# A minibinder against a Halobacteriales DUF7344 protein

The starting design is a 67-residue minibinder that lays two helices against its target, a DUF7344 domain-containing protein from Halobacteriales.

Target sequence: MDLDEVLRAISNRERRFALYYLRERGSSSVERLADVVGTWLAVEDGTAPVDVEERDRLFRALRETHLPELSELGLVDYDPGAGDVSLVPPCGVVDPLLETTAALEQARRVPPSAEAAAARNDDAL

Starting design: MSKKKRKKLEEEIRERRERLMKKIDKAMEDLEERKKKPKKKGDEEEQRRIERDLEAILEYRDFMKRN

The two are predicted to dock like this:
């Protein structure tokens, strides 16, 4: 898996939040995913409740763009006929990367291994 | 990063987290108030949307609390 391709794929906020939900639940219908991600982003942006047009736009974006591309990268198993998606267990650097981006979105401290490295750098200065 | 700058950054992160949690709480409160209003005939779609949104917000709260 090309790191540049992974970083490009998850630079999209909607894709990151879809992946966070799938990390918690393992799988979802695309309809449920659109409901959840749409609501999470609207709350974060202070625009909840999500309106029907935005939810429908997100559903189409997930179905037609996000999930097919995430599937091509091997991050999800997407069945467009059934409308179901599941997380492919992440390997190598992908899982720590998503843990780190999730921590930033949750406005919490970086995971312990990164914290230890940050403490060493602070001492050097 | 100096220890003073790190402490200031950590305070800003904590404040951002508090604001996010307050947004979640406010959204839940608004939905609970709408849910408590007297139901009229023909409200089924609105009630289903309220329940769906509340469930999604509860999951967001769980996501925010997990780490």
């Amino acid at each position: 898996m090309d790191l540049d391709e992974v970083l490009r794929a998850i630079s999209n906020r909607e894709r990151r939040f879809a992946l966070y939900y799938l990390r918690e639940r393992g799988s979802s219908s695309v309809e449920r995913l659109a409901d959840v991600v749409g609501t999470w982003l609207a709350v974060e942006d202070g625009t909840a409740p999500v309106d029907v047009e935005e939810r429908d736009r997100l559903f189409r974006a997930l179905r037609e763009t996000h999930l097919p591309e995430l599937s091509e990268l091997g991050l999800v198993d997407y069945d467009p006929g059934a409308g179901d998606v599941s997380l492919v267990p992440p390997c190598g650097v992908v899982d720590p990367l998503l843990e780190t981006t999730a921590a930033l979105e949750q406005a919490r401290r970086v995971p312990p291994s990164a914290e230890a490295a940050a403490a060493r750098n602070d001492d050097a200065l | 990063m100096s220890k003073k700058k790190r402490k200031k950054l950590e305070e800003e992160i904590r404040e951002r987290r508090e604001r996010l949690m307050k947004k979640i709480d406010k959204a839940m409160e608004d939905l609970e108030e709408r849910k408590k209003k007297p139901k009229k005939k023909g409200d089924e779609e609105e009630q289903r949307r309220i329940e769906r949104d509340l469930e999604a917000i509860l999951e967001y709260r769980d996501f925010m609390k997990r780490n």

Binder helix 1 runs past target Val43, Glu44 and Ala107. Helix 2 covers target Trp40 and forms salt bridges with target Glu24, Arg25, Arg32 and Asp35. All structures and binding outcomes here are computed, not measured. Each trial makes substitutions in the current lead, the best binder so far.

## Aromatic contacts and charged edges

Trial 1 changes phenylalanine 63 to tyrosine and arginine 66 to lysine in helix 2. Phe63 rests against target Tyr20, Trp40, Ala102 and Gln106; Arg66 pairs with target Glu24. True or false: the variant and the starting design bind about equally?

Prediction: False; the variant binds better and becomes the current lead. Tyr63 hydrogen-bonds to target Gln106 and Arg108, while Lys66 keeps the salt bridge. The hydroxyl may add polar contacts without sacrificing ring packing, though either substitution could contribute.

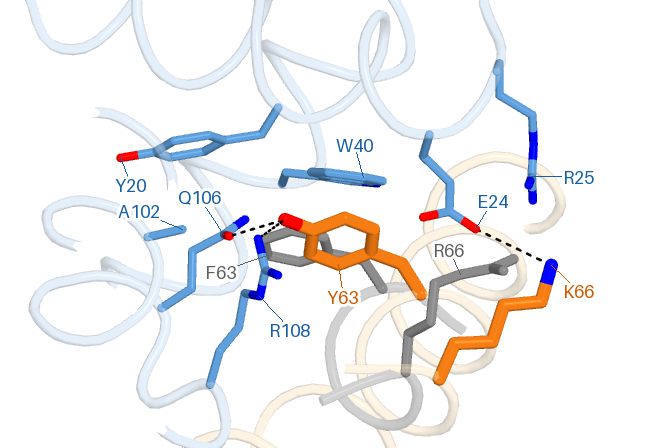
Phenylalanine 63 to tyrosine and arginine 66 to lysine (old side chains gray, new orange), with target Glu24, Trp40, Gln106 and Arg108 (blue). These views use one predicted model apiece and draw its polar contacts as dashes; a bond that most other predictions lack is treated as absent in the text.

Trial 2 changes isoleucine 24 to valine in helix 1 and arginine 52 to lysine in helix 2. Ile24 grazes target Val43; Arg52 grazes target Arg32 and Asp35. Is this affinity-enhancing, affinity-reducing or affinity-neutral?

Prediction: Strongly affinity-reducing. Val24 packs against target Val43 and Lys52 pairs with target Asp35, while binder Arg17 and Met64 lose contacts. The local changes do not explain the drop.

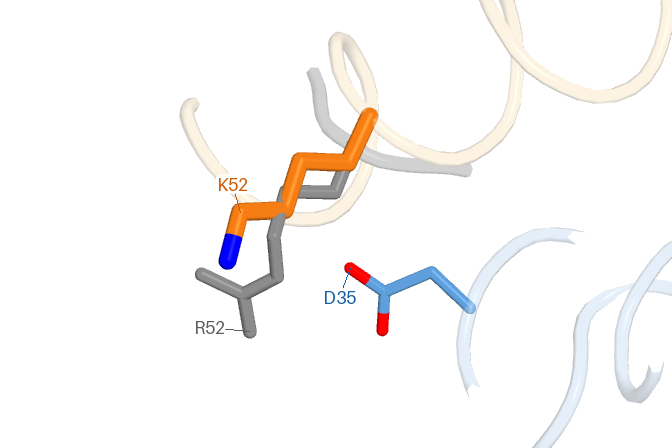
Arginine 52 to lysine, with target Asp35.

Trial 3 changes arginine 14 to methionine, arginine 17 to tyrosine, lysine 65 to tyrosine and lysine 66 to asparagine. Arg14 has no steady partner, Arg17 hydrogen-bonds to target Ala107's backbone, Lys65 brushes target Arg109, and Lys66 pairs with target Glu24. Gain, loss or neutral for binding?

Prediction: A large loss. The variant cannot be placed reliably, perhaps because both helices give up polar contacts.

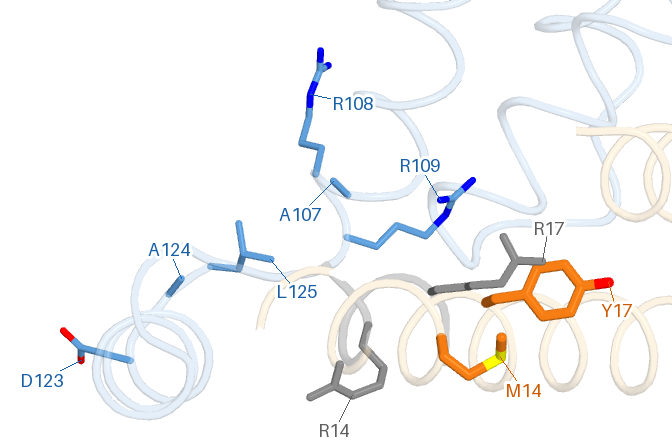
Arginine 17 to tyrosine and arginine 14 to methionine, with target Ala107, Arg108 and Arg109.

Trial 4 changes isoleucine 13 to leucine in helix 1 and arginine 49 to phenylalanine in helix 2. Ile13 skims target Ala107 and Arg108; Arg49 leans on target Val52. Would this be a step backward?

Prediction: No, more like standing still, and neither substitution is kept. Leu13 skims target Ala107 and Phe49 meets target Val52, suggesting that a ring can replace arginine's hydrocarbon stem there.

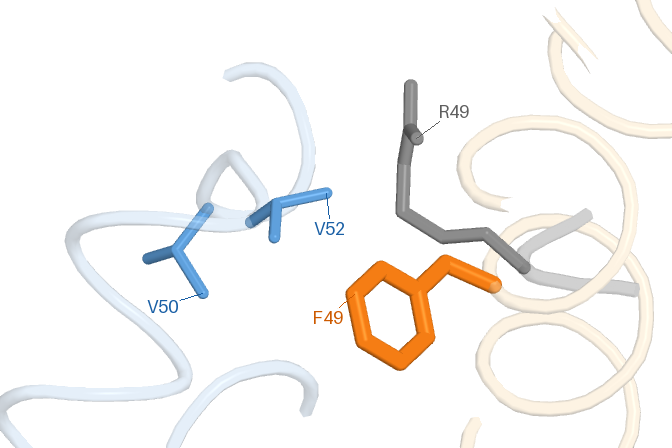
Arginine 49 to phenylalanine, with target Val50 and Val52.

## Around target Trp40 and Glu44

Trial 5 changes arginine 16 to asparagine, lysine 23 to histidine, isoleucine 24 to valine and tyrosine 60 to tryptophan. Arg16 and Lys23 hydrogen-bond to the target backbone at Leu104 and Glu44 respectively, and Ile24 grazes target Val43. Tyr60, in helix 2, covers target Trp40 and Val43 and hydrogen-bonds to target Glu44 and Gln106. True or false: binding stays about equal?

Prediction: False; it is far worse. The binder shifts, Asn16 only brushes target Arg109, and His23 meets target Gly46 and Pro112. Trp60 keeps the bond to target Glu44 but not Gln106. Lost hydrogen bonds and a bulkier ring may both contribute.

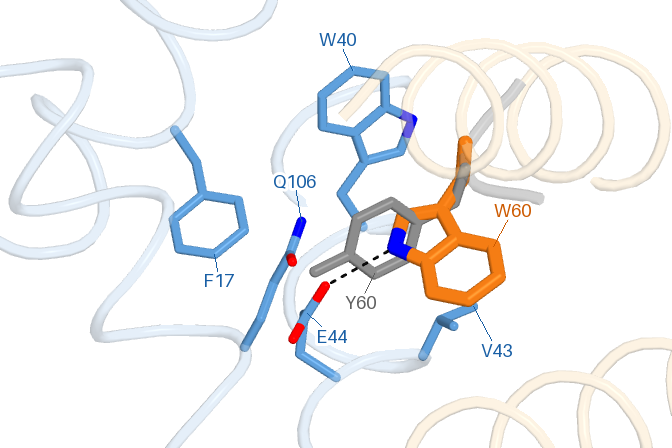
Tyrosine 60 to tryptophan, with target Trp40, Val43, Glu44 and Gln106.

Trial 6 changes glutamate 10 to proline and tyrosine 60 to lysine. Glu10 has no steady target contact; Tyr60 lies on target Trp40, Val43 and Glu44. Does this enhance affinity, reduce it or leave it unchanged?

Prediction: It greatly reduces affinity, and no dependable pose emerges. Proline may disrupt helix 1, and lysine probably cannot replace the ring's broad packing surface.

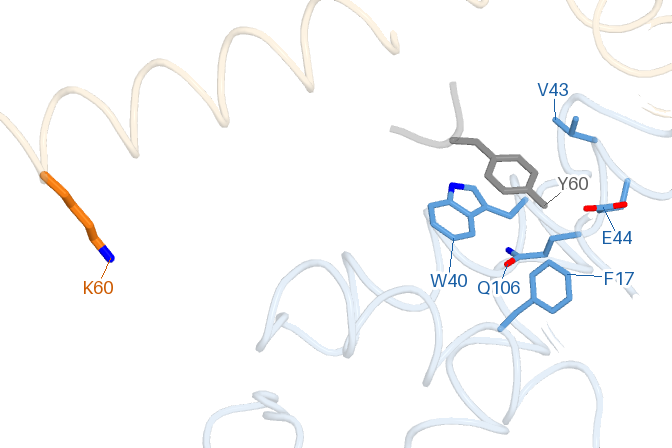
Tyrosine 60 to lysine, overlaid on the current lead's pose, with target Trp40, Val43 and Glu44.

Trial 7 changes glutamate 11 to proline and leucine 20 to isoleucine in helix 1. Glu11 lacks a steady partner; Leu20 touches target Glu44. Is this a gain, a loss or neutral?

Prediction: A loss. Ile20 keeps that contact, but the binder shifts and its Arg16 and Arg17 lose hydrogen bonds to the target backbone. Proline, lacking the amide hydrogen a helix uses, is a plausible but unisolated cause.

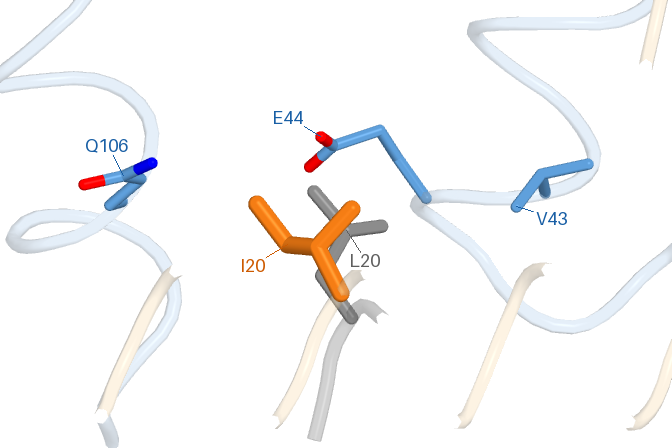
Leucine 20 to isoleucine, with target Val43, Glu44 and Gln106.

Trial 8 changes glutamate 55 to aspartate and tyrosine 63 to aspartate in helix 2. Glu55 pairs with target Arg32; Tyr63 contacts target Glu24, Trp40, Gln106 and Arg108. Would this set the binder back?

Prediction: Yes, binding worsens greatly. The shorter Asp55 loses its partner. Asp63 forms salt bridges with target Arg25 and Arg108 but sits near negatively charged target Glu24. The new bridges apparently cannot offset the lost contacts and repulsion.

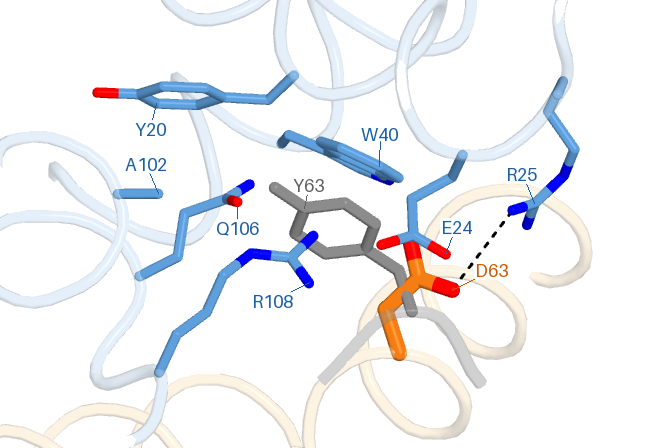
Tyrosine 63 to aspartate, with target Glu24, Arg25, Trp40 and Arg108.

Trial 9 changes arginine 16 to glycine, leucine 20 to isoleucine, lysine 23 to asparagine and aspartate 53 to isoleucine. Arg16 bonds to target Leu104's backbone, Leu20 and Lys23 contact target Glu44, and Asp53, in helix 2, skims target Thr39, Pro49 and Val50. True or false: the variant and the current lead bind about equally?

Prediction: False; the variant binds far better and becomes the current lead. In a shifted pose, Gly16 grazes target Gln106, Ile20 spans target Glu44 and Gln106, Asn23 hydrogen-bonds to target Val43's backbone, and Ile53 packs against target Pro49. Smaller side chains may let helix 1 resettle, and isoleucine probably suits nonpolar proline better than aspartate does. No single substitution can take the credit.

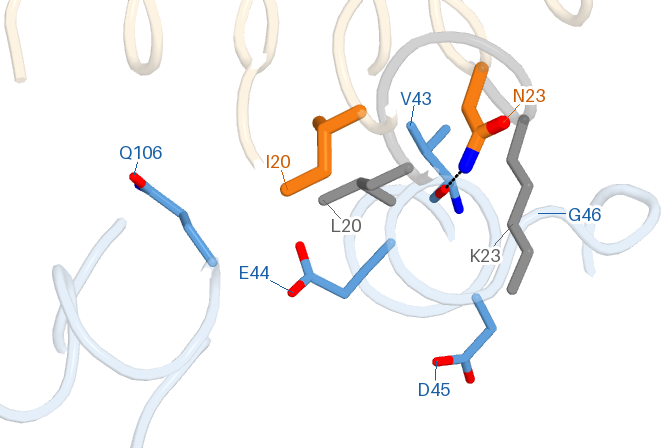
Lysine 23 to asparagine and leucine 20 to isoleucine, with target Val43, Glu44 and Gln106.

Trial 10 changes isoleucine 20 to valine, arginine 52 to lysine, tyrosine 60 to valine and lysine 66 to asparagine. Ile20 touches target Glu44 and Gln106, Arg52 pairs with target Asp35, Tyr60 contacts target Trp40, Val43 and Glu44, and Lys66 now grazes target Glu24. Is this affinity-enhancing, affinity-reducing or affinity-neutral?

Prediction: Affinity-reducing. Val20 loses target Gln106 while gaining other contacts, Lys52 lacks the salt bridge, and Val60 retains only target Trp40. Shorter side chains probably leave important partners out of reach.

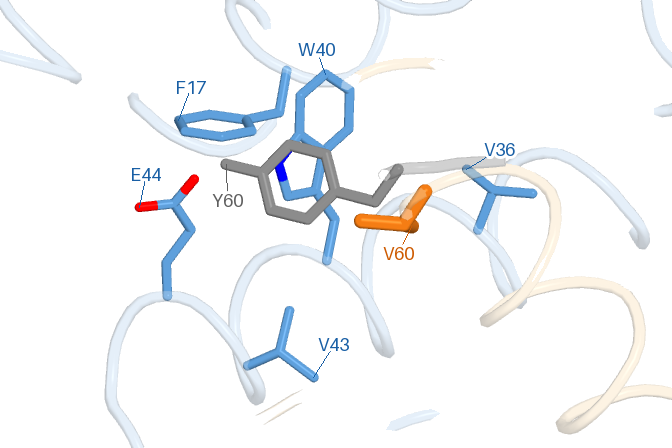
Tyrosine 60 to valine, with target Trp40, Val43 and Glu44.

Trial 11 changes glutamate 15 to glutamine, arginine 19 to histidine, isoleucine 20 to tryptophan and tyrosine 60 to methionine. Glu15 has no steady partner; the others all contact target Glu44, with Arg19 bonding to its backbone. Gain, loss or neutral?

Prediction: A large loss, without a reliable pose. Tryptophan may crowd helix 1 against the target, while methionine lacks tyrosine's ring and hydroxyl.

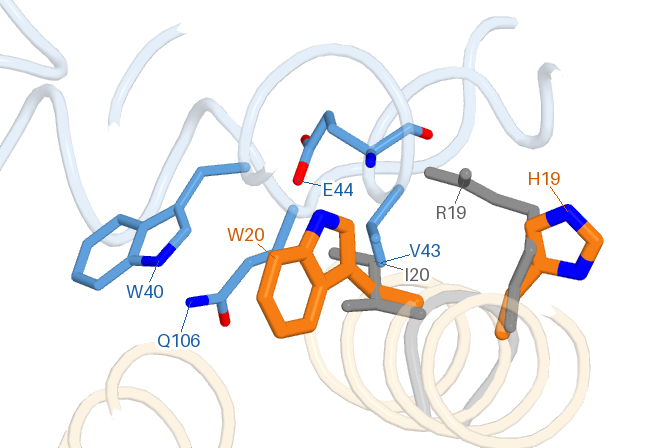
Isoleucine 20 to tryptophan and arginine 19 to histidine, overlaid on the current lead's pose, with target Val43, Glu44 and Gln106.

Trial 12 changes glutamate 46 to glutamine and tyrosine 60 to lysine in helix 2. Glu46 makes no lasting target contact; Tyr60 covers target Trp40 and Val43. Would this be a step backward?

Prediction: Yes, a large one, and the binder's placement becomes uncertain. Both Lys60 variants fare similarly, suggesting that this patch disfavors a flexible, charged chain, although each carries another substitution.

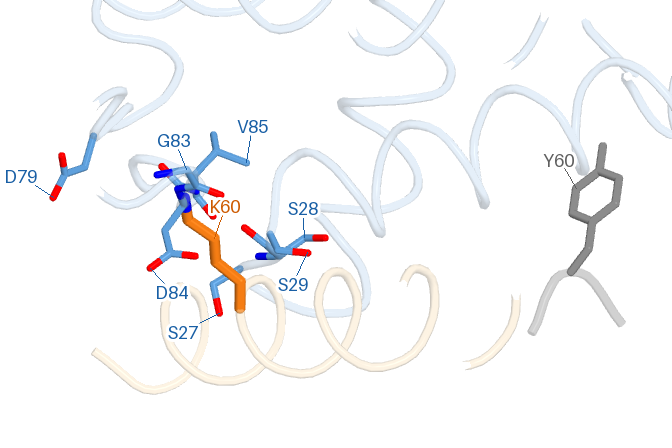
Tyrosine 60 to lysine, overlaid on the current lead's pose, with target Ser27, Ser28, Asp79 and Asp84.

## Beside target Gln106 and Ala107

Trial 13 changes glutamate 12 to leucine and arginine 19 to leucine in helix 1. Glu12 rests on target Ala107; Arg19 bonds to target Glu44's backbone. True or false: binding stays about equal?

Prediction: True, and the current lead stays. Leu12 keeps the packing and adds a backbone-to-backbone hydrogen bond with target Arg108, while Leu19 loses arginine's bond. These effects may cancel.

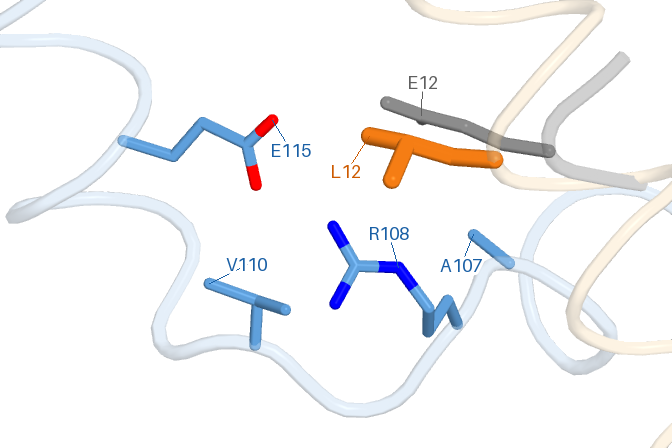
Glutamate 12 to leucine, with target Ala107 and Arg108.

Trial 14 changes leucine 9 to glutamine, arginine 17 to tyrosine, glutamate 55 to aspartate and methionine 64 to arginine. Leu9 touches target Leu104, Glu55 grazes target Arg32, and Arg17 and Met64 contact target Gln106. Is affinity enhanced, reduced or unchanged?

Prediction: Reduced. Arg64 gains a salt bridge with target Glu44, but Gln9 and Tyr17 disengage. Losses along helix 1 seem to outweigh the new bridge.

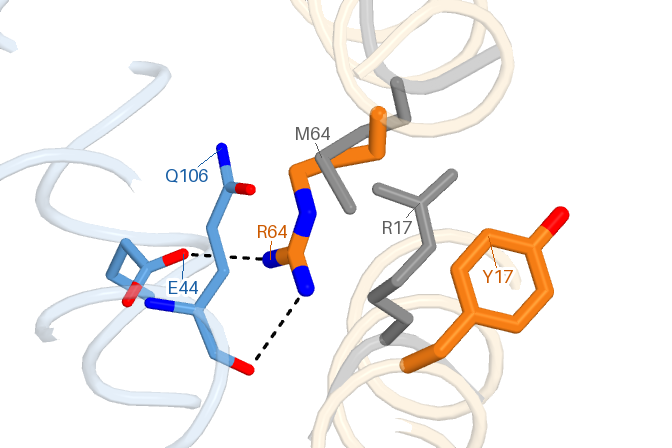
Methionine 64 to arginine and arginine 17 to tyrosine, with target Glu44 and Gln106.

## Around target Arg25 and Arg32

Trial 15 changes arginine 49 to phenylalanine, arginine 52 to glutamine, glutamate 55 to methionine and tyrosine 63 to glutamate. Arg49 contacts target Val50 and Val52, Arg52 pairs with target Asp35, Glu55 skims target Arg32, and Tyr63 lies against target Tyr20, Glu24 and Trp40. Gain, loss or neutral?

Prediction: A large loss, leaving no trustworthy pose. Since Phe49 is tolerated in trial 4, likelier causes include the lost salt bridge and an acid replacing the ring beside target Glu24.

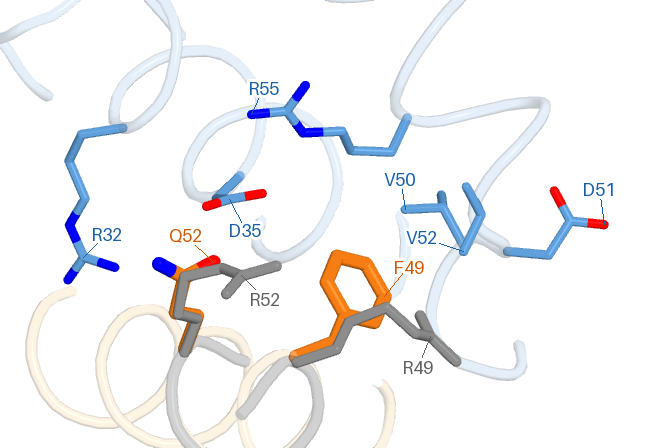
Arginine 49 to phenylalanine and arginine 52 to glutamine, overlaid on the current lead's pose, with target Arg32, Asp35 and Val52.

Trial 16 changes arginine 17 to leucine and glutamate 59 to asparagine. Arg17 hydrogen-bonds to target Gln106; Glu59, in helix 2, hydrogen-bonds to target Tyr21 and pairs with target Arg25 and Arg32. Would this set the binder back?

Prediction: Yes, binding worsens greatly, and no clear pose emerges. Leucine's side chain cannot hydrogen-bond and asparagine is uncharged, so both helices probably lose anchors.

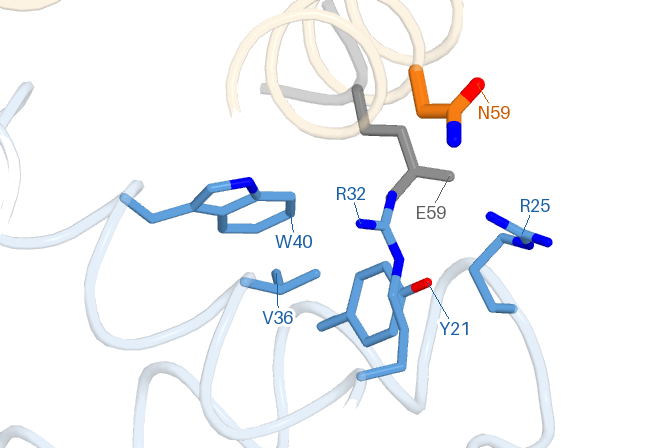
Glutamate 59 to asparagine, overlaid on the current lead's pose, with target Tyr21, Arg25 and Arg32.

## The whole interface

The best design comes from trial 9 and also carries the trial 1 substitutions. Its interface is confidently modelled, and it is predicted to bind far better than the start.

Final design: MSKKKRKKLEEEIREGRERIMKNIDKAMEDLEERKKKPKKKGDEEEQRRIERILEAILEYRDYMKKN

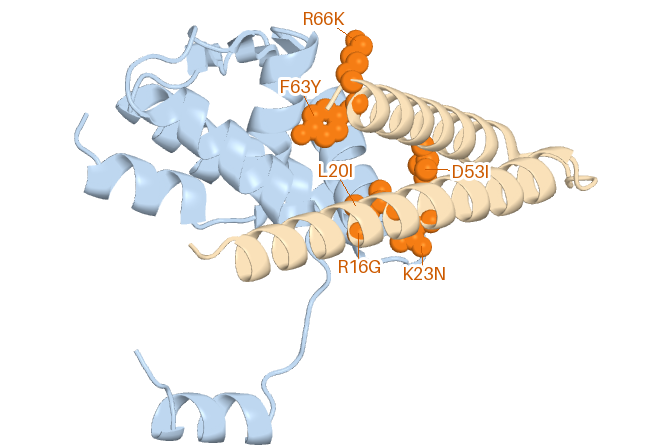
The final complex, target pale blue and binder pale orange, with side chains that differ from the start as orange spheres.

On binder helix 2, the predictions favor tyrosines at 60 and 63 against target Trp40. Around them, they favor glutamate at 59 for target Arg25 and Arg32, arginine at 52 for target Asp35, and nonpolar isoleucine at 53 for target Pro49.

On helix 1, they favor the combination of tiny Gly16, medium-sized nonpolar Ile20 and short polar Asn23, with Leu9 on target Leu104 and Arg17 bonding to target Gln106. Binder positions 12, 13, 19 and 49 appear more tolerant.

The predictions disfavor prolines within helix 1, acids at binder position 63, replacing Tyr60, and stripping away charged anchors. Because every trial combines substitutions, these preferences for individual positions remain inferences.